Mutational analysis of a minibinder against a bacterial thioesterase domain

A tyrosine at the end of a β-strand, near a glycine-rich helix start, was the most distinctive residue of the site studied on the target, a bacterial thioesterase domain-containing protein. All complex structures were computed, and effects on binding were estimated from those models rather than measured.

Target sequence: MNDADTRLVSVLDSIPYARFLGIKAELAGDEMTAVLPFAQHIVGNPMLPAIHGGVLGAFMEMTALAQLSVAAPMKRQPRTIDVSIEYLRSGRPQTTYARASIKKLGRRIANVHVEAWQETRSAPIATLRGLFLVAPSED

Starting 72-residue minibinder: EKEIRIEVPQEVIRALNALREATGPNPTGVILPYIQYLLRRAFFHEPKRARIPLELDKDTGELVHVEITIFN

Here is the predicted structure of the unmutated complex.
């Protein structure tokens, strides 16, 4: 297990809500994919049914936090400053995946985009754009 | 598309600050369920977009103000 894998496991273990939701992350080469398993308690709209939008938002936010921790060691855990979320399609009661893209990693601020999908990455069910407070460890 | 602006009440802000110790750095995981409860009650629809800027105290890192914009 390399240093990035260790940081990924560490950051996910440090977020109680990620543990509650059972969020996992998989590294395949250089790509990190976050995984939100389905469970009945994450249903928000029972009429459809659909996964709770707040759970999807938190999932994407935590995906961004995990990606930042993978990208660089941090003096302190990154924290959310501002997020914009688009809900494109209802999340069906099935596994959801997300991937983050760091648009800028500065000394204090990071800009991260996240897409979440269920069936195919080309048809995301939601997106997030966020600003995060960071403190990278420098050499 | 119409905007709905919701200021998060201060008692909710205090609860979010207390929960950061337990939930870590992602306060949106609590805010969004609250907002979607309100929207489902009012409109029976999920929002199309949401914007959640967080105003943080630069010394303590605590939440000071949250105004959520929902686009429906």
């Amino acid at each position: 297990m390399n240093d990035a894998d260790t940081r990924l496991v560490s950051v996910l273990d440090s977020i109680p809500y990620a543990r509650f939701l059972g969020i996992k992350a998989e590294l395949a080469g250089d790509e990190m994919t976050a995984v939100l398993p389905f469970a009945q308690h994450i249903v928000g709209n029972p009429m459809l049914p659909a996964i709770h939008g707040g759970v999807l938002g938190a999932f994407m936010e935590m995906t961004a936090l995990a990606q930042l921790s993978v990208a660089a060691p941090m003096k302190r855990q990154p924290r959310t400053i501002d997020v914009s979320i688009e809900y494109l399609r209802s999340g069906r009661p099935q596994t959801t995946y997300a991937r983050a893209s760091i648009k800028k990693l500065g000394r204090r601020i990071a800009n991260v985009h996240v897409e979440a999908w269920q069936e195919t990455r080309s048809a995301p069910i939601a997106t997030l754009r966020g600003l995060f407070l960071v403190a990278p460890s420098e050499d | 598309e119409k905007e709905i602006r919701i200021e998060v009440p201060q008692e909710v802000i205090r609860a979010l600050n207390a929960l950061r110790e337990a939930t870590g750095p992602n306060p949106t995981g609590v805010i969004l369920p609250y907002i979607q409860y309100l929207l489902r009650r009012a409109f029976f629809h999920e929002p199309k977009r949401a914007r959640i800027p967080l105003e943080l105290d630069k010394d303590t890192g605590e939440l000071v103000h949250v105004e959520i914009t929902i686009f429906n």

Each mutant was compared with the parent sequence, meaning the best design up to that point. All mutations were in the binder, which initially had no reliably modelled position on the target.

(1) Mutating asparagine 26 to leucine, glutamate 46 to tryptophan and arginine 49 to lysine strengthened the modelled interaction. A defined complex emerged, with Trp46 in a binder loop against target Gly53 and Tyr87, and Lys49 in the second strand against target Glu86. Leu26 found no consistent partner. The aromatic ring plausibly supplied an anchor, although its effect was not isolated. All three mutations were kept.

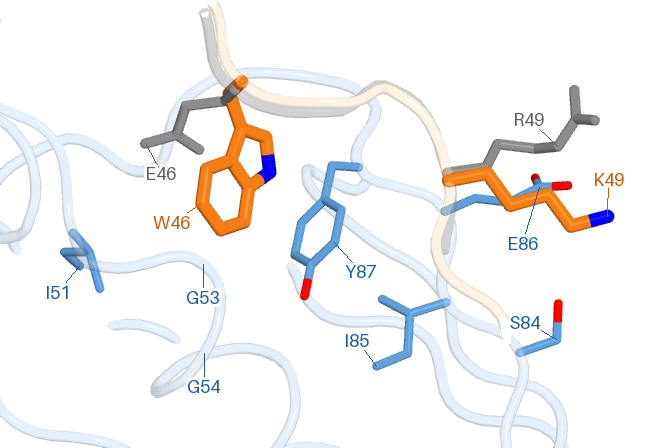
Glutamate 46 to tryptophan and arginine 49 to lysine near target Gly53, Glu86 and Tyr87, with old side chains gray, new ones orange and target residues blue. In every panel, a dashed line is a polar contact in that particular model; only those that persist from model to model count as bonds in the text.

(2) A mutant combining glutamine 36 to glutamate, alanine 50 to glutamate and isoleucine 52 to aspartate was predicted to bind far more weakly. In the parent sequence, Gln36 on the second helix hydrogen-bonded to target His52, while Ala50 and Ile52 paired backbone to backbone with target Ile85 and Val83. The mutant could not be placed reliably, perhaps because it brought carboxylates to a target strand bearing hydrophobic and acidic side chains.

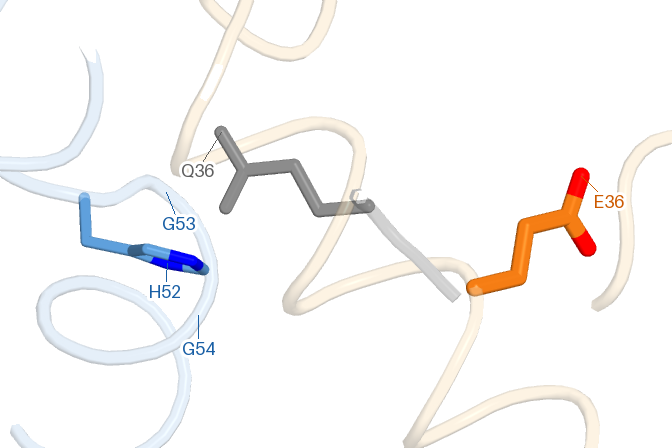
Glutamine 36 to glutamate, overlaid on the earlier pose, near target His52, Gly53 and Gly54.

(3) Changing alanine 50 to valine and isoleucine 52 to lysine also made the modelled interaction much weaker. No dependable binding arrangement remained. Like the previous mutant, this one put a charge where Ile52 had rested on target Val83, suggesting that the spot disfavored either sign, though neither mutation was tested alone.

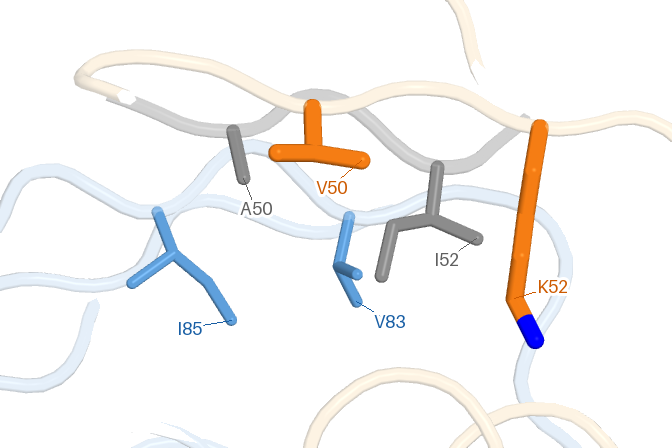
Alanine 50 to valine and isoleucine 52 to lysine beside target Val83 and Ile85.

(4) With glutamate 1 to glycine and proline 53 to glutamine, predicted binding became tighter. Position 1 had no lasting contact in either form. Pro53 had only grazed target Ile81 and Asp82, whereas Gln53 lay against target Ser84. The binder shifted, moving the Ala50 backbone bond from target Ile85 to Tyr87 and giving Arg51 a salt bridge to target Glu86. Removing proline may have regularized the strand. Both mutations were retained.

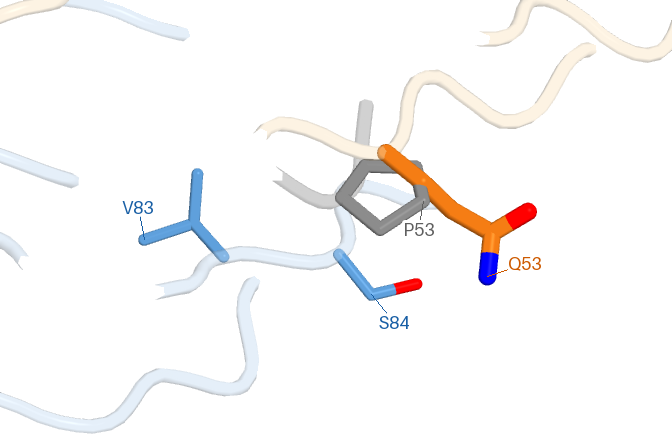
Proline 53 to glutamine near target Val83 and Ser84, with the old binder overlaid on the new pose.

(5) The modelled interaction grew stronger with proline 33 to leucine and lysine 58 to asparagine. On the second helix, Leu33 covered target His52 as well as Gly54, while Asn58 gave up the lysine's contacts with target Arg79 and Ile81. The binder moved again and lost the Glu86 salt bridge. Leucine probably suited the helix better than proline, but the two effects were not separated. Both entered the parent sequence.

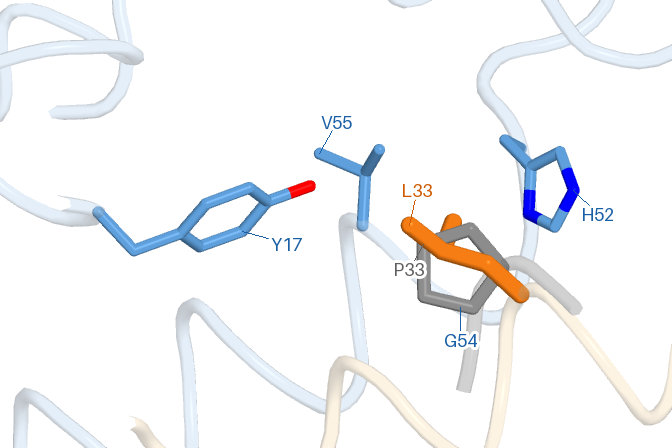
Proline 33 to leucine near target Tyr17, His52, Gly54 and Val55.

(6) Glutamine 36 to glycine with leucine 54 to glutamine left predicted binding about the same. Gly36 lost the hydrogen bond to target His52, while Gln54 kept the strand pairing with target Ile81 and added a hydrogen bond to the target Thr80 backbone. Neither was adopted.

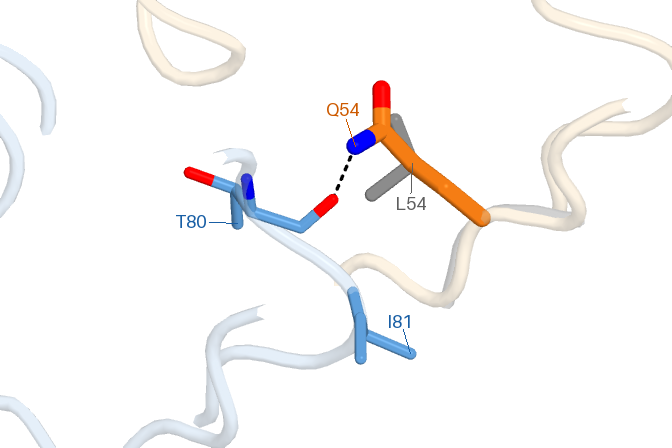
Leucine 54 to glutamine in the double mutant, beside target Thr80 and Ile81.

(7) Leucine 54 to glutamine alone made no appreciable difference to the modelled interaction and was set aside. Packing and backbone pairing with target Ile81 both persisted, suggesting that this position worked mainly through its backbone.

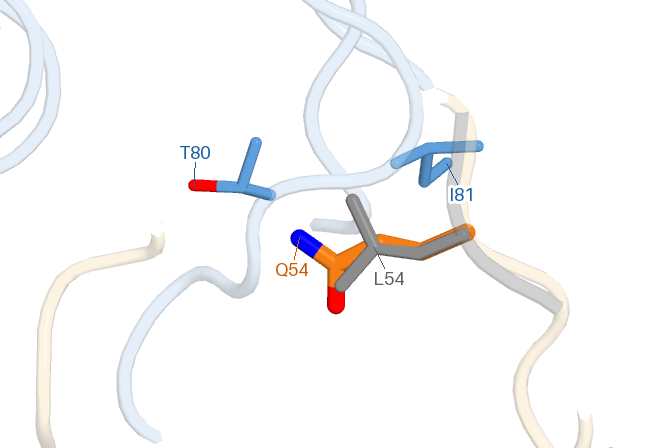
Leucine 54 to glutamine alone, beside target Thr80 and Ile81.

(8) The alanine 50 to methionine mutant was predicted to bind more tightly and became the parent sequence. Met50 preserved the backbone bond to target Ile85 and also reached target Tyr87. Its long, flexible, nonpolar side chain probably covered aromatic surface that a methyl group could not.

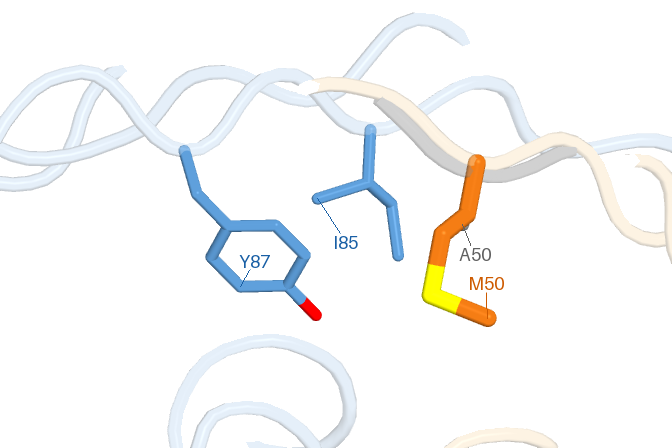
Alanine 50 to methionine beside target Ile85 and Tyr87.

(9) Mutating proline 27 to alanine weakened the modelled interaction. At the start of the second helix, the proline ring had nestled against target Tyr17, Ala58 and Met62. Alanine held none of these contacts, and binder Val30 also parted from target Tyr17, apparently leaving a hydrophobic patch uncovered. Proline was kept.

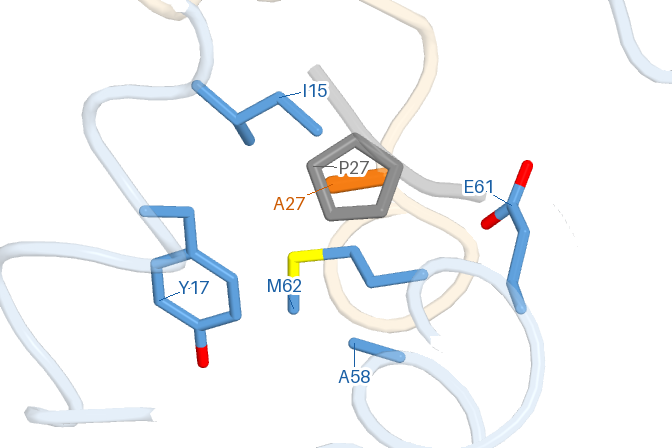
Proline 27 to alanine near target Tyr17, Ala58 and Met62.

(10) Together, glycine 29 to alanine, leucine 33 to methionine and leucine 54 to alanine tightened predicted binding. Where glycine had made only glancing contact, Ala29 sat against target Gly57 and Ala58, and its backbone hydrogen-bonded to target Glu61. Met33 stayed on target His52 and Gly54 and exchanged Tyr17 for Val55, while Ala54 kept the contacts with target Ile81. A closer fit between the helices was a possible cause, but no single mutation could be credited. All three were carried forward.

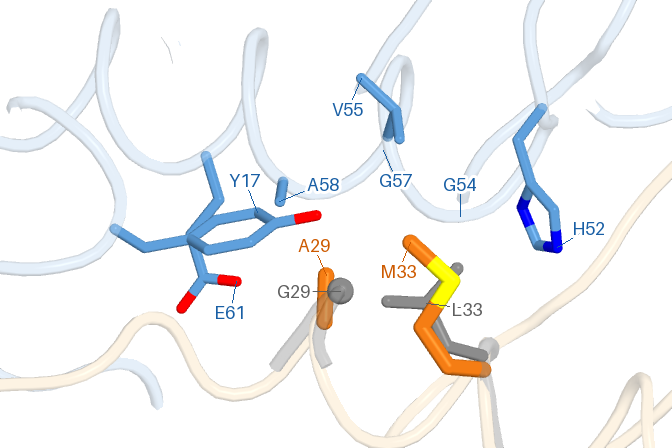
Leucine 33 to methionine and glycine 29 to alanine near target His52, Val55, Gly57 and Ala58.

(11) Proline 25 to methionine gave a stronger modelled interaction and was retained. Pro25 had touched target Gln77, whereas Met25 lay on target Tyr17. Its loop neighbor Leu26 now engaged target Ile15, Met62 and Leu65, as Pro27 released Tyr17, Ala58 and Met62. Losing the rigid ring may have let two larger side chains take over the hydrophobic patch.

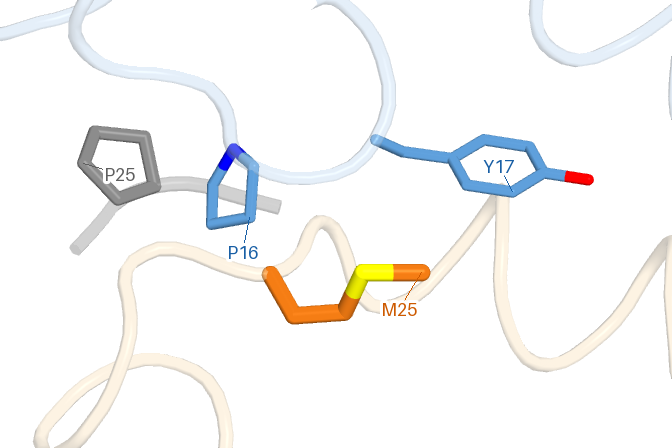
Proline 25 to methionine near target Pro16 and Tyr17, with the old binder overlaid on the new pose.

(12) After phenylalanine 44 to lysine, predicted binding was essentially unchanged. Phe44 had contacted target loop residues Asn45, Met47 and Leu48, with a backbone hydrogen bond to Asn45, while lysine merely brushed Asn45. The contacts did not explain why this loss cost so little. The parent sequence stood.

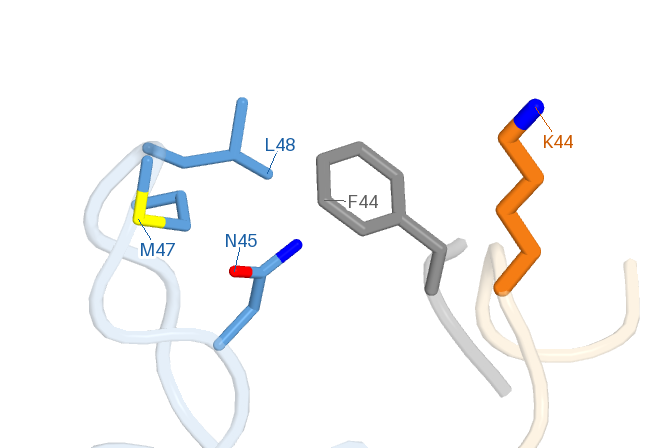
Phenylalanine 44 to lysine beside target Asn45, Met47 and Leu48.

(13) The mutant carrying tryptophan 46 to glutamine and arginine 51 to threonine was predicted to bind more weakly and was dropped. Trp46 had spanned target His52, Gly53, Gly54 and Tyr87 and hydrogen-bonded to the tyrosine, but Gln46 kept only the packing against Tyr87. Thr51 still touched target Ser84 but lost the arginine's salt bridge to Asp82. Either loss could have been responsible, and new contacts from binder Gln36 evidently did not compensate.

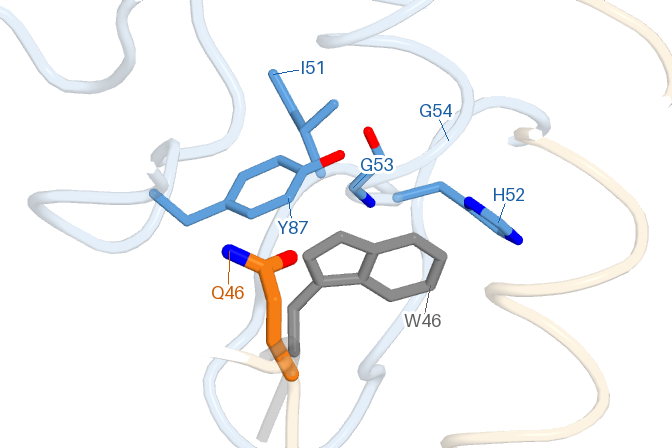
Tryptophan 46 to glutamine near target His52, Gly53, Gly54 and Tyr87.

(14) Leucine 26 to glutamine with isoleucine 52 to methionine greatly weakened the modelled interaction, and neither was kept. Gln26 lost target Ile15 and Met62, though it retained Leu65 and hydrogen-bonded to the Pro78 backbone. Met52 remained paired with target Val83 and added side-chain contact there, but binder Met50 left target Tyr87. A polar amide on the hydrophobic patch was a likely liability, although Met52 may have contributed.

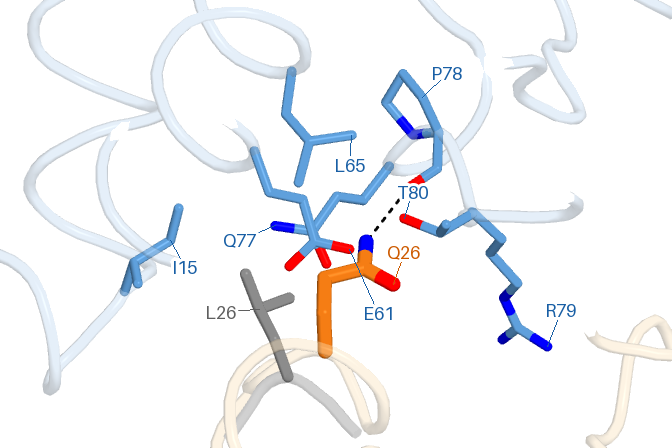
Leucine 26 to glutamine near target Ile15, Leu65 and Pro78.

(15) Combining alanine 29 to methionine, isoleucine 52 to phenylalanine and glycine 61 to tyrosine led to weaker predicted binding. Ala29 by then only skimmed the target, whereas Met29 reached its Ile15, Tyr17, Ala58 and Met62. Phe52 met target Thr80 and Val83, and Tyr61 traded a backbone bond to target Arg79 for contact with Arg76, Arg79 and Leu133. However, Leu26 lost target Met62, and Met33 lost target Gly54 and Val55, so the added bulk may have displaced existing packing. The mutant was discarded.

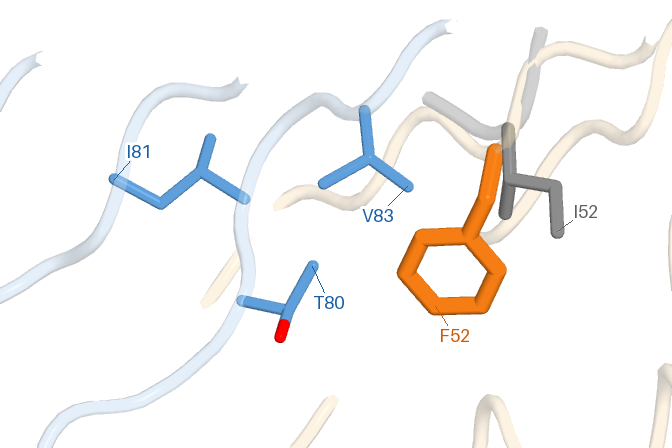
Isoleucine 52 to phenylalanine beside target Thr80, Ile81 and Val83.

(16) With leucine 32 to isoleucine and glutamine 53 to histidine, the modelled interaction became far weaker. Ile32 touched target Gly54, Gly57 and Ile85 just as leucine had, and His53 gained a hydrogen bond to target Asp82. Elsewhere, Phe44 and Trp46 lost their hydrogen bonds to target Asn45 and Tyr87. β-Branching may have strained the helix, but the contacts did not account for so large a decline.

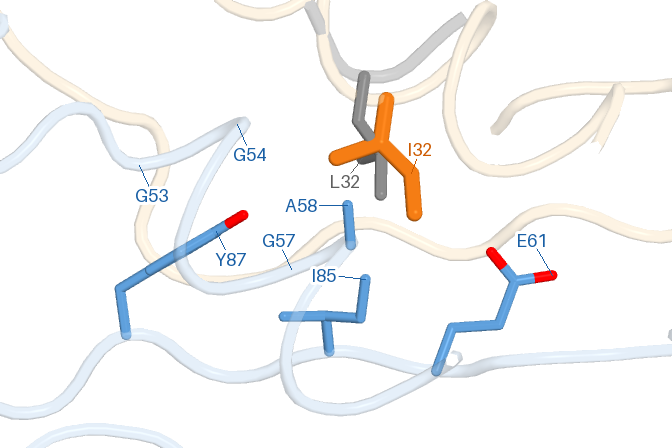
Leucine 32 to isoleucine near target Gly54, Gly57 and Ile85.

The best design overall was mutant 11, which had a confidently modelled interface and was predicted to bind far more tightly than the starting minibinder.

Final sequence: GKEIRIEVPQEVIRALNALREATGMLPTAVILMYIQYLLRRAFFHWPKKMRIQAELDNDTGELVHVEITIFN

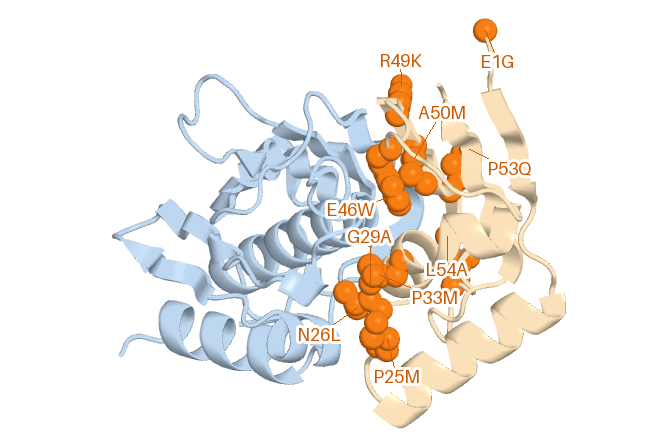
The final complex, with the target pale blue, the binder pale orange and side chains that differ from the start shown as orange spheres.

The predictions favored a binder strand whose backbone at positions 48, 50, 52 and 54 paired with target Tyr87, Ile85, Val83 and Ile81. Single mutations supported a long nonpolar side chain at position 50, against target Tyr87, and hydrophobic cover from positions 25 to 27 over the patch around target Tyr17 and Met62. Combined mutants pointed less directly to a large aromatic at 46, leucine at 32 and methionine at 33 over the glycine-rich helix, a small residue at 29, and arginine at 51 near target Asp82. Side chains at 44 and 54 tolerated the replacements tried. The models disfavored trimming Pro27 while it covered the patch and, with less certain attribution, proline at 33 or 53, charge at 52, a polar residue at 26, added bulk at several positions at once, and isoleucine at 32 together with histidine at 53.